# Mutations in a nanobody designed against GpW

The target was the GpW protein from Alphaproteobacteria: MSISSIIQIGGEDVDINAPCDVVTALKKRLIAVASGSSELIIRMGGEEVTFSKANVTQLKSLIADYEGQCARANGKGRQGRSRRLRFI

The starting binder was a 119-residue nanobody: EVQLVESGGGLVQPGGSLRLSCAASGFGLWLYDMSWVRQAPGKGLEWVSYISLTGSVINYADSVKGRFTISRDNSKNTLYLQMNSLRAEDTASYYCARDSPTTGELDVWGQGTLVTVSS

Predicted starting complex, target first:
């Protein structure tokens, strides 16, 4: 049980030692940050980092770092899913 | 409006090559994980390839590994699938699809482009 490693990503508690969960939490917020509609605040202990449209490239770099960690930990690949064809 | 439009399909002989394009509009491709999915005549959907929004993770189905290459050009807002050493079993309609960051499911699909590999 790894309680001391909990950080907050946009108000969501995430275990930093679970890099695939970190990736998921960051990706949920990326679009709103990139569009300028909100900021992403990451809190770890007494420290706080804020991502906004102005530094969204740094957020993408963080995602890439944790994607690498996730891949090493689990070897996860994205698998396709069956879906109905959507007509527009 | 959010839209994906595939192109580049056609008739090709076994061993040939094709490059499929997927033009995205209404959203920035650089912000989304993307996939290619195919459906052979009379069969179900089969996931083919995936590229993460950062480009740091790329995956392929075993059936196409070593022959197909996924890529993207963010400046053109376009996703690509380079298909080499094509086989009859690659005959299918090919769809590009956008991954939802919140559900992990494919939430936007193109209309598809038909690839036929035949002698």
């Amino acid at each position: 049980m790894s309680i001391s490693s909990i950080i907050q990503i946009g108000g969501e508690d995430v275990d930093i030692n679970a890099p695939c969960d970190v990736v998921t939490a960051l990706k949920k917020r990326l679009i709103a940050v990139a569009s300028g509609s909100s900021e992403l605040i990451i809190r770890m202990g007494g420290e706080e980092v804020t991502f906004s449209k102005a530094n969204v490239t740094q957020l993408k770099s963080l995602i890439a770092d944790y994607e690498g960690q996730c891949a090493r930990a689990n070897g996860k690949g994205r698998q396709g899913r069956s879906r109905r064809l959507r007509f527009i | 409006e959010v839209q994906l439009v595939e192109s580049g399909g056609g008739l090709v002989q076994p061993g040939g090559s094709l490059r499929l394009s997927c033009a995205a509009s209404g959203f920035g491709l650089w912000l989304y994980d993307m996939s290619w999915v195919r459906q052979a005549p009379g069969k179900g959907l089969e996931w083919v390839s995936y590229i993460s929004l950062t480009g740091s993770v790329i995956n392929y189905a075993d059936s196409v590994k070593g022959r197909f290459t996924i890529s993207r050009d963010n400046s053109k807002n376009t996703l690509y699938l380079q298909m080499n050493s094509l086989r009859a079993e690659d005959t299918a309609s090919y769809y590009c699809a956008r991954d939802s960051p919140t559900t992990g499911e494919l939430d936007v699909w193109g209309q598809g482009t038909l690839v036929t590999v035949s002698s």

The site considered here comprised two helical stretches of the target, Lys27 to Ala34 and Lys60 to Glu67, and its C-terminal tail. All structures and changes in binding were computed, not measured. Residues are numbered sequentially along each chain, not by an antibody scheme. The starting design, which could not be placed reliably on the target, served as the initial lead.

## The binder's CDR1 and CDR3

Round 1 put leucine in place of Gly28 in CDR1, and the complex was predicted to be less stable. Neither version had a dependable binding position, so no contact explained the loss. Gly28 stayed.

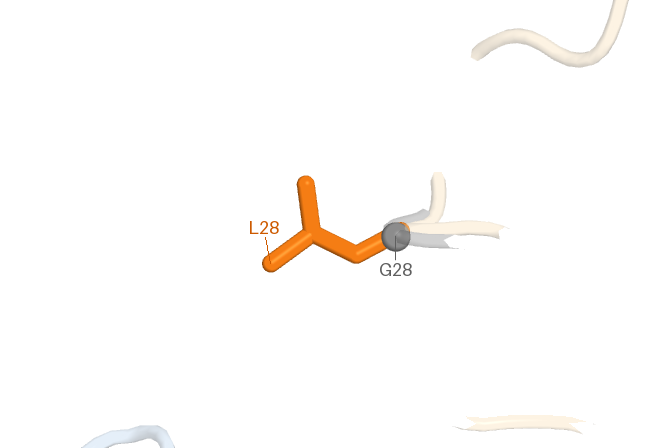
Leucine in place of Gly28, with no target residue near enough to draw; close-ups show old side chains in gray, new ones in orange and target residues in blue. These views use one predicted model apiece and draw its polar contacts as dashes; the discussion ignores those that don't recur across predictions.

With isoleucine in place of Leu106 in CDR3, round 2 left the modelled hold on the target about the same. The mutation only moved a branch within a hydrophobic side chain, and the binder's position remained uncertain. Leu106 was retained.

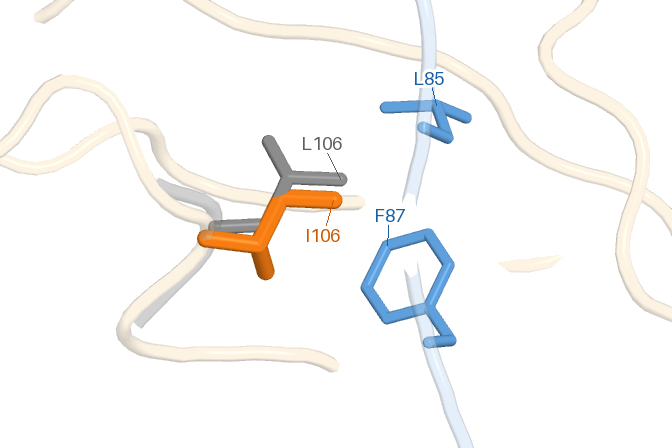
Isoleucine in place of Leu106 near target Leu85 and Phe87, with the old binder laid onto the new pose.

Round 3 tested tryptophan in place of Leu31 in CDR1, and the prediction was unfavorable. With no trustworthy pose before or after, the cost of the larger ring could not be traced. The mutation was dropped.

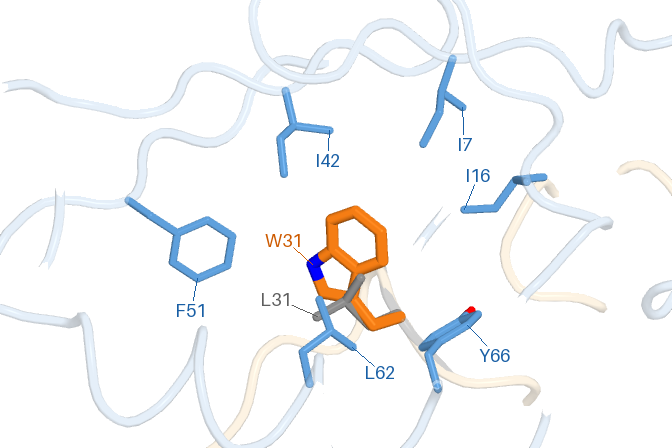
Tryptophan in place of Leu31 near target Ile42, Phe51, Leu62 and Tyr66, with the old binder laid onto the new pose.

## CDR2, CDR1 and the target's helices

Once the binder acquired asparagine in place of Gly55 in round 4, the computed complex was more stable. This variant became the current lead, with a pose clear enough to read contacts from. Asn55, in CDR2, had no consistent contact with the target itself. It may have acted indirectly, since replacing a flexible glycine can restrict a loop and position its neighbors.

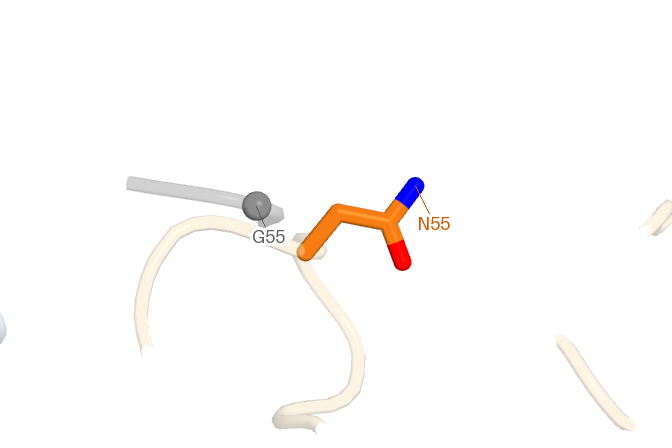
Asparagine in place of Gly55, with no target residue near enough to draw.

With tyrosine in place of Leu53 in round 5, the predicted hold loosened sharply. The CDR2 leucine had rested against target Lys27, Leu30 and Lys60, where the hydrocarbon stems of lysines can offer a nonpolar surface. The variant had no reliable pose, suggesting that a long, rigid ring did not fit there. Leu53 stayed.

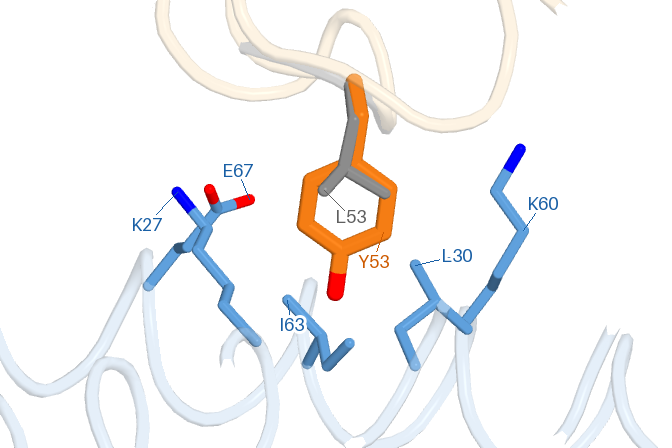
Tyrosine in place of Leu53 near target Lys27, Leu30 and Lys60, with the variant laid onto the earlier pose.

Serine in place of Thr54, in round 6, was computed to be detrimental. This CDR2 threonine had packed against target Ile63 and Ala64 while hydrogen bonding to Glu67, and without it the pose became uncertain. Serine keeps the hydroxyl but lacks the methyl group, so lost packing was a likely cause. The lead was unchanged.

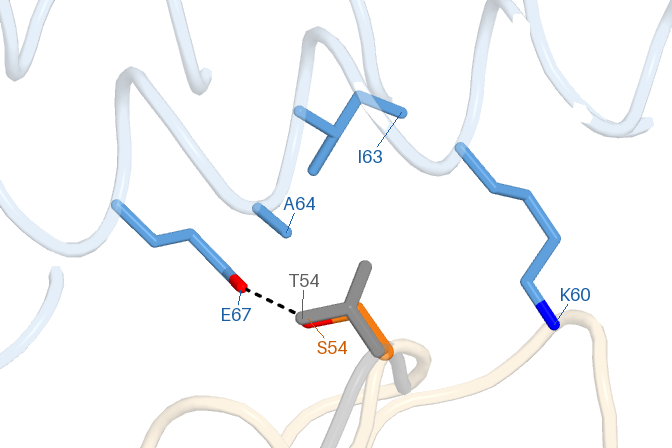
Serine in place of Thr54 near target Ile63, Ala64 and Glu67.

Round 7 returned to tryptophan in place of Leu31, now alongside Asn55, and the predicted complex was far less stable. The leucine had lain on target Leu30 and Ala34, whereas the variant lacked a well-defined position. The bulky indole probably overfilled this small hydrophobic patch, and it was again discarded.

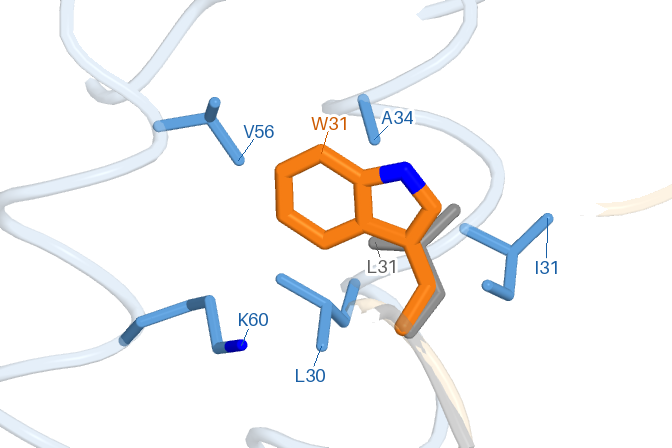
Tryptophan in place of Leu31 near target Leu30, Ile31 and Ala34.

## Around the helices and the C-terminal tail

With aspartate in place of Gly104 in CDR3, round 8 left the expected hold essentially unchanged. The glycine had no lasting target contact, while the aspartate formed salt bridges with target Arg81 and Arg84. Ion pairs with a flexible tail may barely repay the cost of shedding water and fixing side chains. Gly104 was kept.

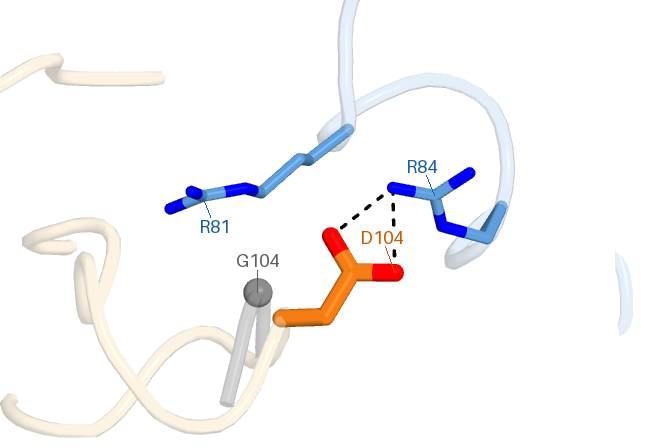
Aspartate in place of Gly104 near target Arg81 and Arg84.

Round 9 combined aspartate in place of Tyr32 with isoleucine in place of Thr54, and the predicted effect was strongly detrimental. The pose could no longer be trusted. Tyr32 in CDR1 had leaned on target Ile31, a poor partner for a charged group, and isoleucine could not reproduce the hydrogen bond from Thr54 to target Glu67. Either mutation could have been responsible, and neither was kept.

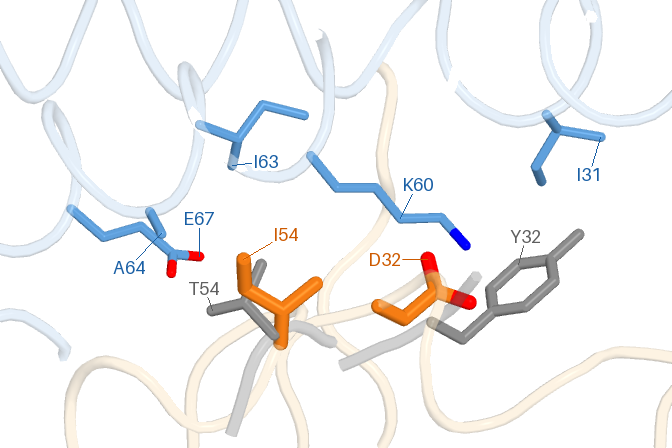
Aspartate in place of Tyr32 and isoleucine in place of Thr54 near target Ile31, Ile63, Ala64 and Glu67.

Given glutamine in place of Tyr32 and histidine in place of Tyr50 in round 10, the modelled complex was much less stable. The pair removed the aromatic ring on target Ile31 and the CDR2 tyrosine that had both hydrogen bonded to and rested against target Arg81. No dependable pose remained, and the two effects could not be separated. Both tyrosines stayed.

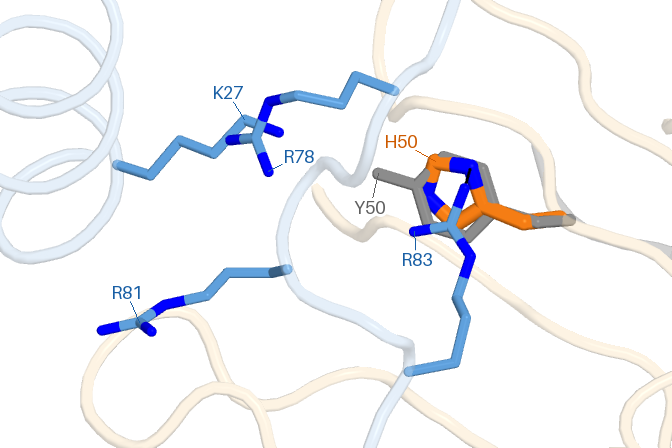
Histidine in place of Tyr50 near target Lys27, Arg78, Arg81 and Arg83.

With valine in place of Thr54 in round 11, the computed hold weakened greatly. The binder's placement became unclear, and the mutation was rejected. Valine has nearly the shape of threonine but no hydroxyl to offer target Glu67. Together with the serine result, this suggested that the position needed both the hydrogen bond and the methyl packing.

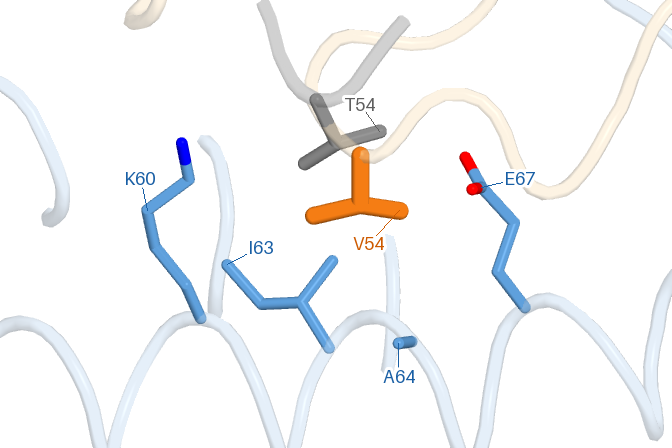
Valine in place of Thr54 near target Ile63, Ala64 and Glu67.

## CDR3 between helix and tail

Round 12 introduced tyrosine in place of Asp99, which was predicted to be beneficial. The aspartate had only grazed target Arg81, and the tyrosine only brushed Arg84. Elsewhere, binder Pro101 gained packing on target Lys27 and binder Leu106 on target Phe87, while framework Val37 lost its contact with target Leu85. The ring may therefore have helped mainly by reseating CDR3. This variant became the current lead.

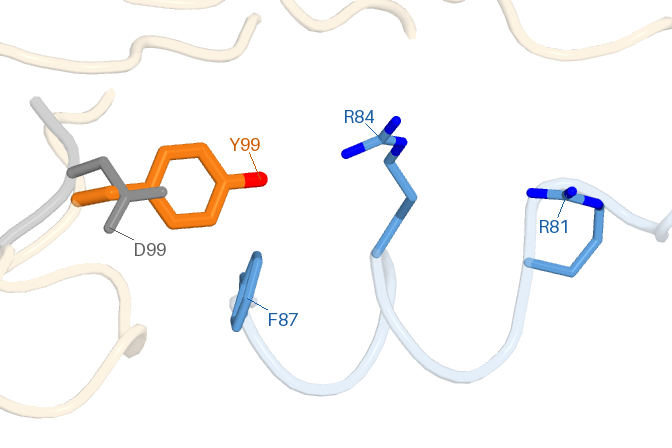
Tyrosine in place of Asp99 near target Arg81, Arg84 and Phe87.

When the binder took phenylalanine in place of Pro101 in round 13, the predicted complex was far less stable. The proline had nestled against target Lys27 and Ile31, and the variant had no settled pose. Added bulk, loss of proline's backbone constraint, or both could have disturbed CDR3. Pro101 was retained.

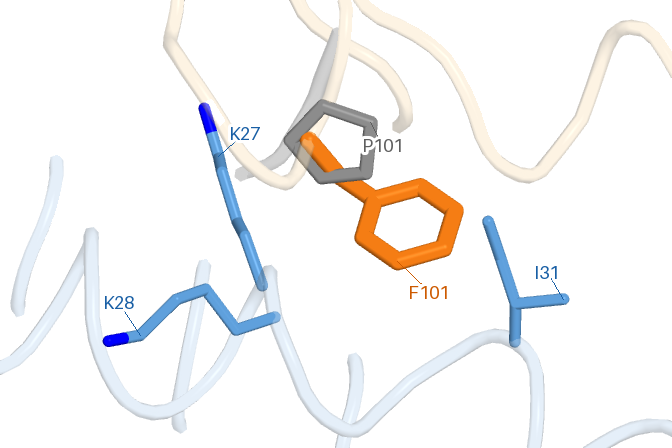
Phenylalanine in place of Pro101 near target Lys27, Lys28 and Ile31, with the variant laid onto the earlier pose.

With histidine in place of Tyr99 and glycine in place of Glu105 in round 14, the modelled hold loosened. Tyr99 had lightly touched target Arg84, and Glu105 had skimmed target Arg86 and Ile88. Neither replacement kept a stable contact, and binder Pro101 lost its packing on target Lys27. This was consistent with a shift in CDR3, though it could not be assigned to either mutation. The lead stood.

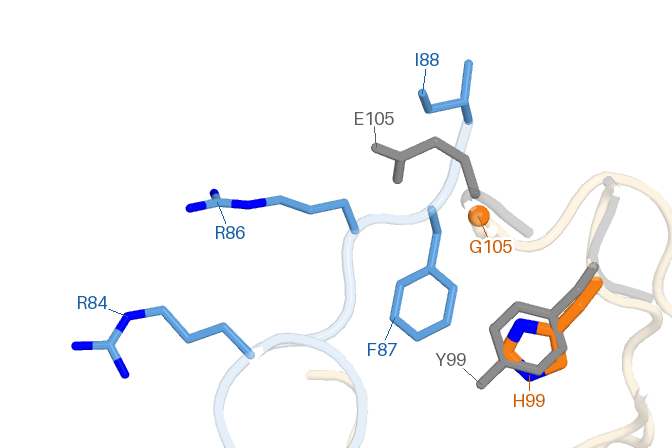
Histidine in place of Tyr99 and glycine in place of Glu105 near target Arg84, Arg86, Phe87 and Ile88.

## The binder's loops on the helical face

Round 15 paired methionine in place of Leu31 with serine in place of Thr54, and the computed verdict was strongly detrimental. Methionine kept the leucine's contacts with target Leu30 and Ile31 but lost Ala34. Serine still reached target Ala64 and hydrogen bonded to Glu67, but lost Ile63. Thinner packing on both helices was the likely cost, in line with the earlier serine result, and the pair was discarded.

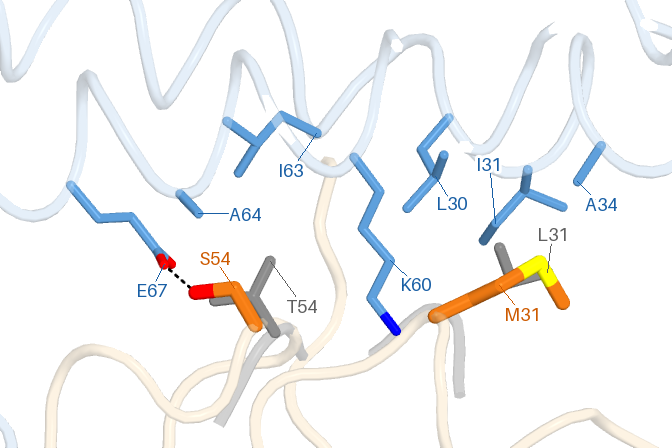
Methionine in place of Leu31 and serine in place of Thr54 near target Leu30, Ile31, Ala34, Ile63, Ala64 and Glu67.

With aspartate in place of Trp30 and glutamate in place of Thr102 in round 16, the complex was predicted to be more stable. In CDR1, Trp30 had covered target Ala34, Val56 and Lys60, with a backbone hydrogen bond to Lys60. The aspartate exchanged these contacts for a salt bridge to that lysine. In CDR3, Glu102 only grazed target Lys28, as the threonine had, while binder Ser56 gained packing on target Ala64. Both acids plausibly suited the lysine-rich surface, but neither was tested alone. Both were carried forward.

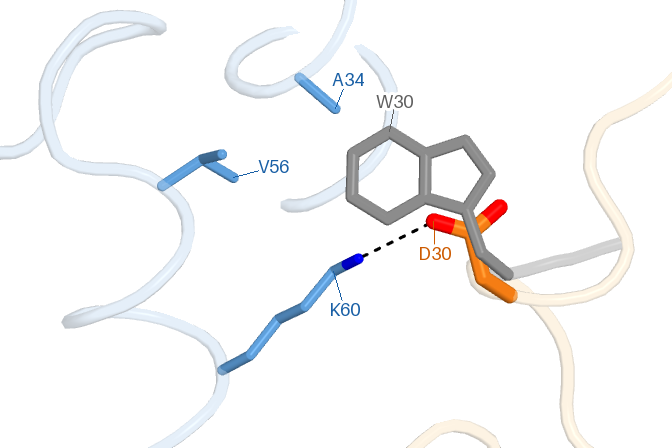
Aspartate in place of Trp30 near target Ala34, Val56 and Lys60.

## The resulting complex

The round 16 variant, carrying Asp30, Asn55, Tyr99 and Glu102, was the best overall. It was predicted to bind far better than the starting design, through a confidently modelled interface.

Its sequence was: EVQLVESGGGLVQPGGSLRLSCAASGFGLDLYDMSWVRQAPGKGLEWVSYISLTNSVINYADSVKGRFTISRDNSKNTLYLQMNSLRAEDTASYYCARYSPETGELDVWGQGTLVTVSS

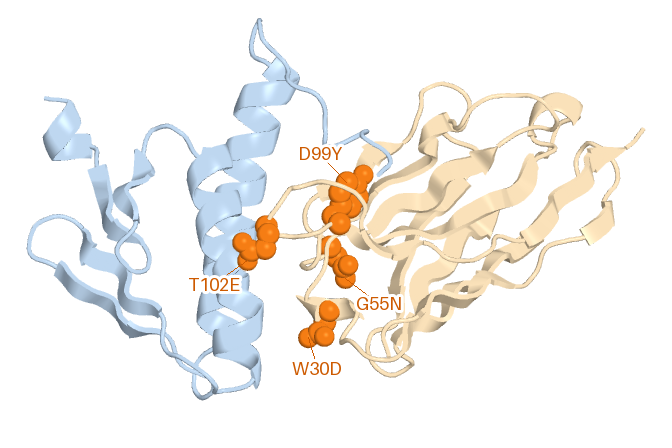
The whole final complex, with the target in pale blue, the binder in pale orange and side chains that differ from the start as orange spheres.

## What the target asked of a binder

On the helices, the predictions favored closely fitting nonpolar side chains: binder Leu31 on target Leu30, Ile31 and Ala34, Leu53 on target Lys27 and Leu30, and Pro101 on target Lys27. Binder Tyr32 also rested on target Ile31, though it was never mutated alone. Position 54 favored threonine, which packed on target Lys60, Ile63 and Ala64 and joined binder Ser52 and Ser56 in hydrogen bonding to Glu67. Asparagine was preferred to glycine at 55, without touching the target steadily.

Binder Asp30 and Asp33 paired with target Lys60 and Lys27, respectively, although Asp33 also lay near the like-charged target Glu67. Along the tail, target Phe87 met binder Leu45, Leu106 and Trp109, and target Leu85 met binder Trp47. Tyrosine was favored over aspartate at 99 and ended up packed against target Arg84.

The predictions argued against bulky aromatics at binder positions 31, 53 and 101, and against removing either the hydroxyl or the methyl of Thr54. Adding salt bridges to the tail from position 104 brought no clear predicted gain.